# Substitutions in a minibinder against ribosomal protein bL21

The target is large ribosomal subunit protein bL21 from Spirochaetota: MYAIVEVKGKQYKIEKGQDILIEYLGDDAKESPEIKTLLLKKDDESVVVGTPYVNGVKISSKIVESLKGDKVVIGKHKRRKDYKRKTGHRHKYHKITIEDITLA

The starting design is a 72-residue minibinder: SLSRRLARYLLRFLRREMRRQAGNPRARRIERILRILEDEEDPRDIMRVITAMATQGGVSYRKTMNFIRRNQ

Predicted starting complex, target first:
């Protein structure tokens, strides 16, 4: 059984016991974010497709870690044409463990 | 193998169809789902999932079935 879900506008394939990395939710985020189910493949090989979301799906998850991912932008532009600049920022992530996926 | 090739070609075809609907949030969401399937799945699972999406209104049923029939 697996599901394709949406978390904060991004899509993930998840299974029971899997970890996913999502974008940082804030320093006080202790609760798992809302996980909306777009598609569910059941153990009997049947597939339920959401319109846009599959109702009755319960996903148990927990935030297990906050991670810092280095996003190093090695784009050196001489200052000849620098009207659109980007500074490299450290992207923070949460590691979410999927504990269970059930259909009520 | 041939079935693996068919599944990937069908995914690329359908992703292209979804991308042609720029500005449609539903099409964008479907395109993202198809991308996940292309990256991660057994070809037989991919075909089952795409058929379900076509039957349940996620992608064009006619275009999907015509593509499959043509590549039997």
């Amino acid at each position: 059984m697996y599901a394709i879900v949406e978390v904060k506008g991004k899509q993930y394939k998840i299974e029971k016991g899997q970890d996913i990395l999502i974008e940082y939710l804030g320093d006080d985020a202790k609760e798992s974010p809302e996980i909306k189910t777009l598609l569910l493949k059941k153990d009997d090989e049947s597939v339920v497709v959401g319109t846009p979301y599959v109702n009755g799906v319960k996903i148990s998850s927990k935030i297990v870690e906050s991670l810092k991912g280095d996003k190093v932008v090695i784009g050196k532009h001489k200052r000849r044409k620098d009207y659109k600049r980007k500074t490299g920022h450290r992207h923070k992530y949460h590691k979410i463990t999927i504990e269970d996926i059930t259909l009520a | 193998s041939l079935s693996r090739r068919l599944a990937r070609y069908l995914l690329r075809f359908l992703r292209r169809e979804m991308r042609r609907q720029a500005g449609n949030p539903r099409a964008r969401r479907i395109e993202r789902i198809l991308r996940i399937l292309e990256d991660e799945e057994d070809p037989r699972d991919i075909m089952r999932v795409i058929t379900a999406m076509a039957t349940q209104g996620g992608v064009s049923y006619r275009k999907t079935m015509n593509f499959i029939r043509r590549n039997q």

All structures here are models, and every effect on binding is a computed estimate that no experiment has tested.

## The site

The binder lays its second and third helices across a surface built mostly from target strands. The middle of the site is hydrophobic. From helix 2, I33, I36 and L37 meet target I4, while R29 and I33 rest on target L38. From helix 3, V49, A52 and M53 cover target L39, V47 and V49, and Q56 hydrogen bonds to the target backbone.

Polar and charged groups surround this patch, including target Y2, E6, Q11, K13, K41 and E45. Every substitution below is made in the binder and compared with the running best, which at first is the starting design.

## Trial 1: V49L

V49L ranks worse than the starting design and is dropped. Valine at this helix 3 position sits against target L39. Leucine keeps that contact and also reaches target V47. The contacts do not explain the decline, but they show that touching more hydrophobic surface need not improve a design.

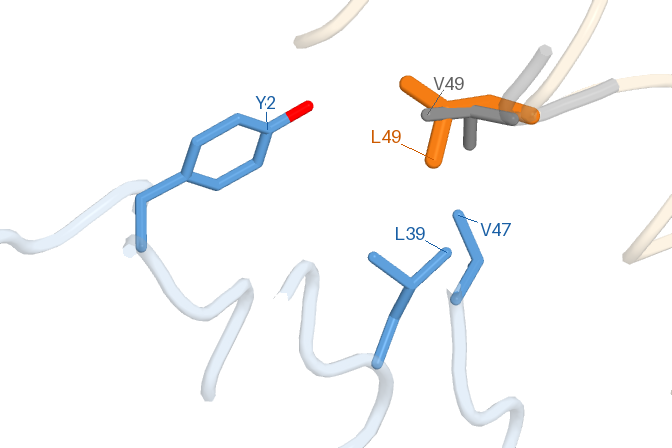
V49L is shown near target Y2, L39 and V47, with the old side chain in gray, the new one in orange and target residues in blue. Dashes in these pictures mark polar contacts in a single prediction; some don't hold up in repeat predictions, and the text doesn't count them.

## Trial 2: R29I/V49I

The pair R29I/V49I is predicted to be neutral, so the starting design remains the running best. In helix 2, isoleucine gives up the salt bridge that R29 makes with target E6, stays on target L38 and adds target P52. In helix 3, I49 lies against target V47 instead of L39. Gains and losses may cancel, or both substitutions may matter little.

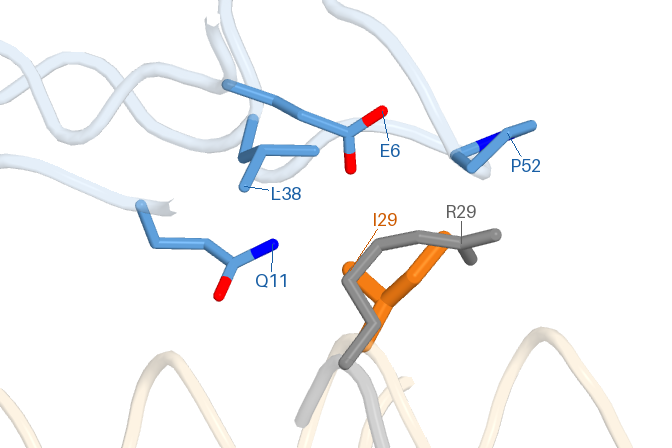
R29I is shown with target E6, Q11, L38 and P52.

## Trial 3: R26Q

R26Q ranks better and becomes the running best. The arginine, in helix 2, has no lasting contact with the target, whereas glutamine just brushes G50 and P52 in a target loop. A shorter, neutral amide may settle more easily beside the loop's backbone, though such light contact is thin evidence for a cause.

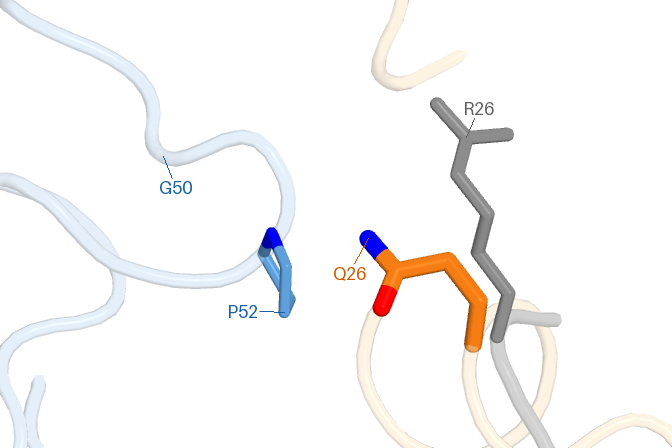
R26Q is shown beside target G50 and P52.

## Trial 4: R29K/Q56M

With R29K/Q56M, the design is expected to be a far weaker binder, and neither substitution is kept. In the running best, R29 pairs with target E6 and leans on target L38 and P52, while Q56 hydrogen bonds to the backbone of target V47 and V49. The variant cannot be placed reliably on the target, so its contacts are unknown.

Lysine preserves the positive charge, but methionine has no amide to reproduce glutamine's hydrogen bonds. That makes Q56M a plausible cause, although this trial cannot separate the two.

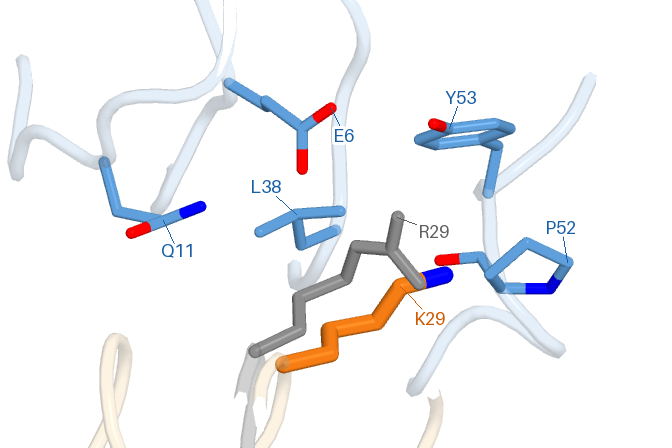
R29K is shown with target E6, Q11, L38, P52 and Y53, with the variant laid onto the earlier design's pose.

## Trial 5: E40D/A52L

E40D/A52L is predicted to be strongly deleterious and is set aside. In the binder loop between the two helices, D40 stays against target K13 and forms a salt bridge with it. In helix 3, L52 loses the contact that alanine has with target V47. Binder V49 now touches that valine, and binder R48 moves away from target K41 and E45, losing its salt bridge to the latter.

Leucine may be too bulky for the alanine's place and so shift helix 3, but neither substitution is tested alone.

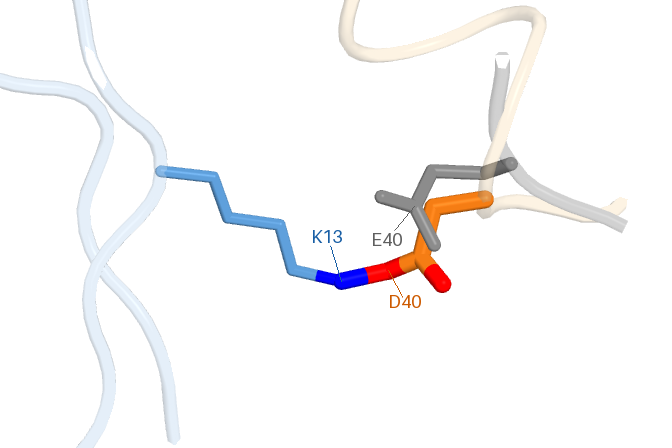
E40D is shown next to target K13.

## Trial 6: Q56F

Q56F ranks far worse, leaving the R26Q design as the running best. Glutamine both rests on target V49 and bonds to the backbone of target V47 and V49. With phenylalanine, no dependable arrangement of the complex emerges. Exposed backbone groups on a strand favor hydrogen-bonding partners, a role that a phenyl ring cannot fill. Loss of the amide would account for both this result and the one involving Q56M.

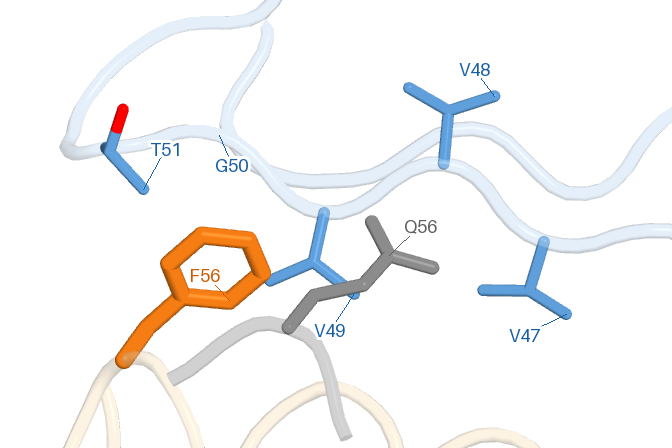
Q56F is shown with target V47, V48, V49, G50 and T51, with the variant superimposed on the earlier design's pose.

## Trial 7: D45E

D45E is predicted to be beneficial and joins R26Q in the running best. Aspartate in helix 3 forms a salt bridge with target K41 while lying near the like charge of target E45. Glutamate retains both features, but it also hydrogen bonds to target Y2 and lies against both Y2 and K41.

The reach of one extra methylene probably explains the gain. It comes even though binder R29 loses its packing with target L38, as does binder E40 with target K13.

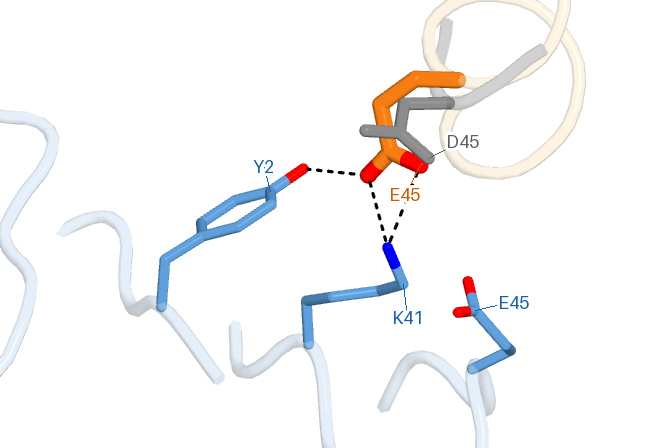
Binder D45E is shown among target Y2, K41 and E45.

## Trial 8: S60D

S60D leaves the ranking about the same and is not carried forward. Neither serine nor aspartate at this loop position holds a contact with the target, so the added charge apparently has little to act on.

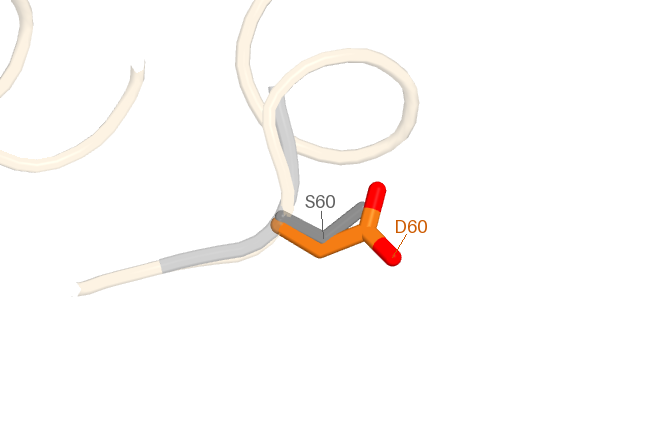
S60D is shown with no target residue close enough to draw.

## Trial 9: I33R

I33R is expected to make a much weaker binder and is discarded. Isoleucine extends from helix 2 onto target I4 and L38, in the hydrophobic middle of the site. The arginine variant has no trustworthy modeled position on the target. A likely reason is that its charged group would have to shed water to sit among side chains that cannot compensate for the loss.

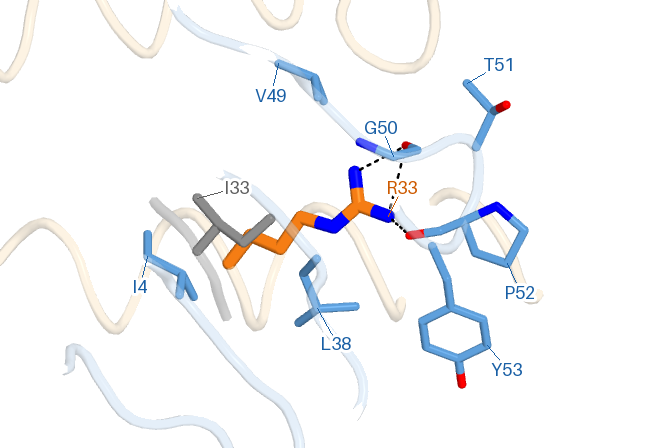
I33R is shown with target I4, L38 and the stretch from V49 to Y53.

## Trial 10: R32N

The predicted effect of R32N is neutral, and the running best stays unchanged. Arginine in helix 2 lies against target Q11, and asparagine keeps that contact while adding a hydrogen bond to it. A new hydrogen bond often just replaces one made to water, which may be why this one brings no clear benefit.

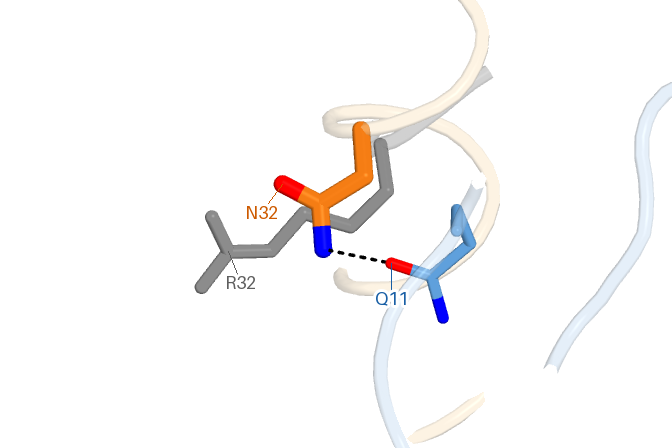
R32N is shown beside target Q11.

## Trial 11: R32A/G58A

R32A/G58A ranks better, and both substitutions enter the running best alongside R26Q and D45E. Despite its small size, A32 still meets target Q11. Loop residue A58 grazes target V49, where glycine has no regular contact.

Neighboring residues adjust as well. Binder R29 leaves its salt bridge with target E6 and settles on target L38 and Y53, and binder R35 gains a hydrogen bond to target Q11. Packing is lost between binder I36 and target Y12, and between binder R48 and target E45. Helix 2 may be seated better overall, but the gain cannot be assigned to either alanine.

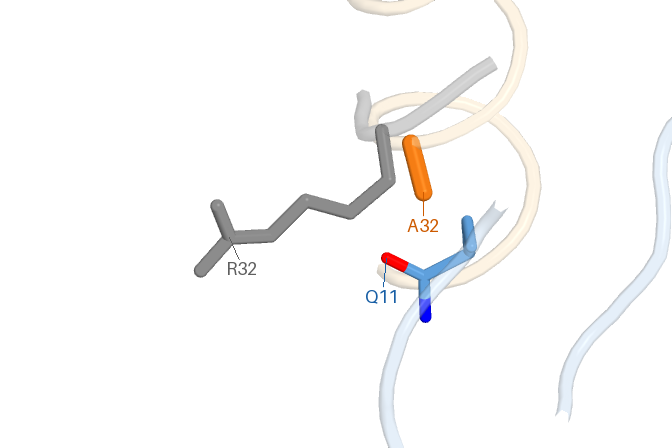
R32A is shown beside target Q11.

## Trial 12: E45Q

E45Q ranks about level with the running best, which keeps its glutamate. Glutamine replaces the salt bridge to target K41 with a hydrogen bond and loses the bond to target Y2. It also removes the negative charge near target E45, while binder I36 regains target Y12. Less attraction may be balanced by less repulsion, which suggests that a charge is optional in a polar side chain of this length.

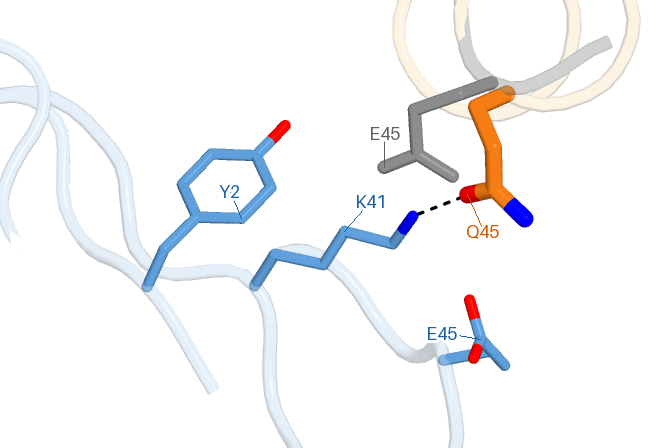
Binder E45Q is shown with target Y2, K41 and E45.

## Trial 13: R35K

R35K is predicted to be neutral and is not retained. Arginine's hydrogen bond to target Q11 disappears, and lysine finds no lasting partner, although binder I36 again picks up target Y12. As with R32N, a hydrogen bond to target Q11 seems to count for little.

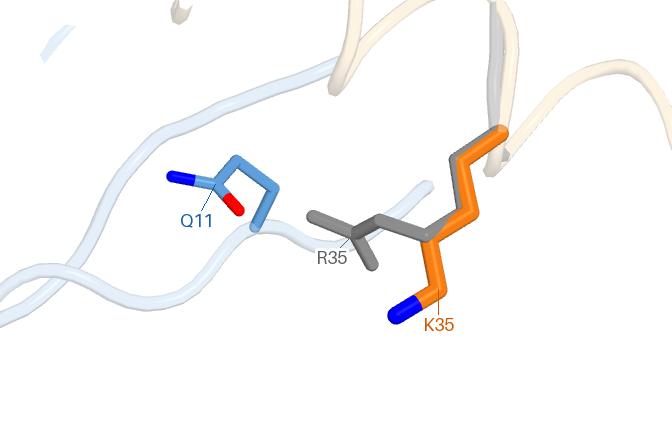
R35K is shown near target Q11.

## Trial 14: I33R

I33R, now made in the design carrying R32A/G58A, ranks far worse and is again rejected. Here isoleucine contacts target I4, L38 and L39. Arginine keeps I4 but loses both leucines. Binder Q26 also loses its hydrogen bond to the backbone of target G50 and its contact with target P52, and binder R29 comes off target L38.

New backbone hydrogen bonds from binder positions 29 and 33 to target Q11 do not make up for this. The charged side chain appears to displace helix 2 from the hydrophobic patch, consistent with the earlier I33R result.

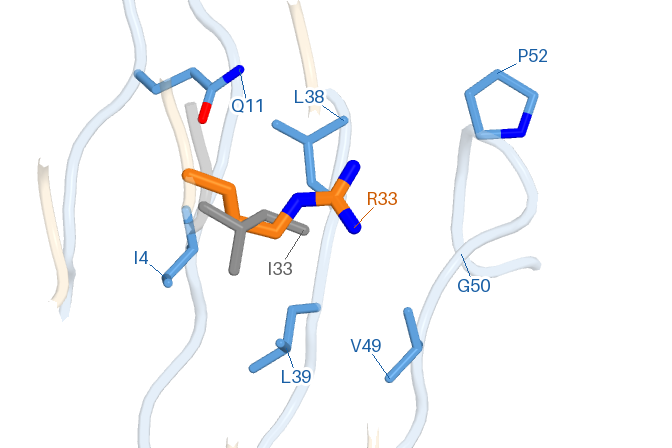
I33R is shown with target I4, Q11, L38, L39, V49, G50 and P52.

## Trial 15: R44E

Reversing a charge with R44E makes little difference to the ranking, so arginine stays. Although this position belongs to helix 3, neither side chain engages the target consistently, which probably explains the tolerance.

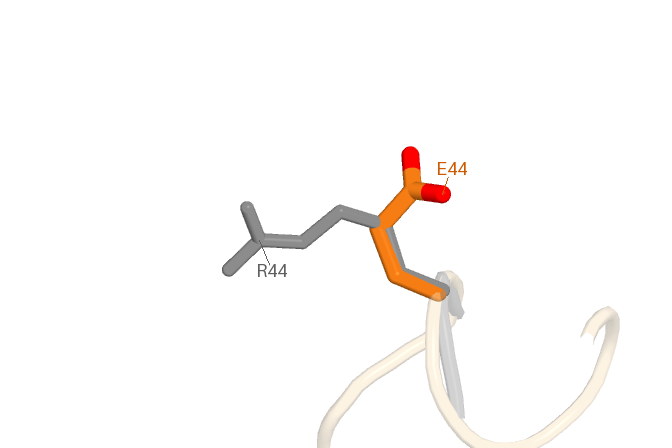
R44E is shown without target residues, as none lies near enough.

## Trial 16: E45Y

The E45Y variant is expected to be a far weaker binder, and glutamate is kept. Tyrosine still hydrogen bonds to target Y2 and lies against both Y2 and K41, but the salt bridge to K41 is gone. Elsewhere, binder R29, I36 and V49 gain contacts with target E6, Y12 and V47, respectively.

Loss of charge alone is an unlikely explanation, since E45Q is tolerated. Glutamine, however, still makes a polar bond to target K41. Tyrosine does not, and its bulky ring may also fit this charged edge poorly.

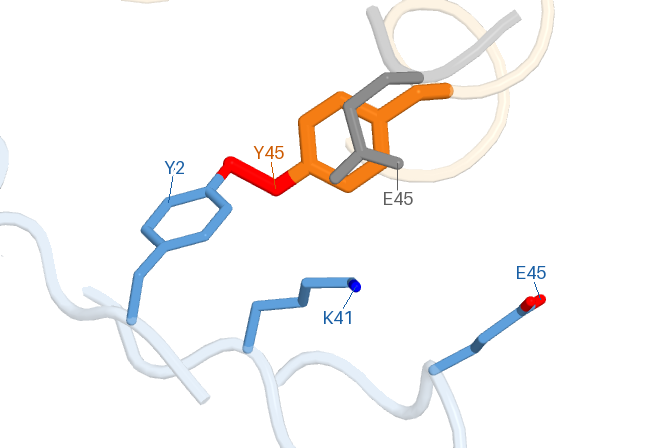
Binder E45Y is shown among target Y2, K41 and E45.

## The best design: R26Q/R32A/D45E/G58A

The best design of the series has this sequence: SLSRRLARYLLRFLRREMRRQAGNPQARRIEAILRILEDEEDPREIMRVITAMATQGAVSYRKTMNFIRRNQ

It ranks far better than the starting design, and its interface is predicted with confidence.

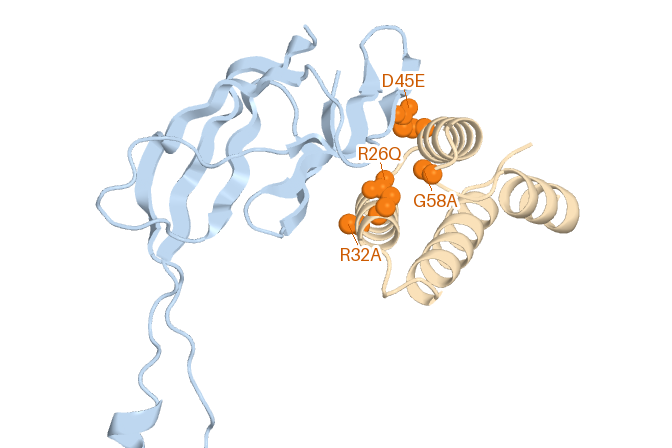
The whole complex is shown with the target in pale blue, the binder in pale orange and the side chains of R26Q/R32A/D45E/G58A as orange spheres.

## What this target wants from a binder

The predictions favor a hydrophobic center. Binder I33 covers target I4, L38 and L39, supported by I36 and M53, which are not varied here. Binder A52 meets target V47. Extra bulk in this part of helix 3 brings no benefit: valine ranks above leucine at position 49, and the pair containing A52L ranks far worse.

Around that center, the predictions favor polar side chains with suitable reach. Binder Q56 bonds to the backbone of target V47 and V49, and binder Q26 to that of target G50. Position 45 does best with glutamate or glutamine engaging target K41. Alanines at 32 and 58 are favored as a pair, while positions 35, 44 and 60 are indifferent to the substitutions tried.

The changes to avoid are a charged residue at binder position 33, a hydrophobic replacement for the amide at 56, and an aromatic ring at 45.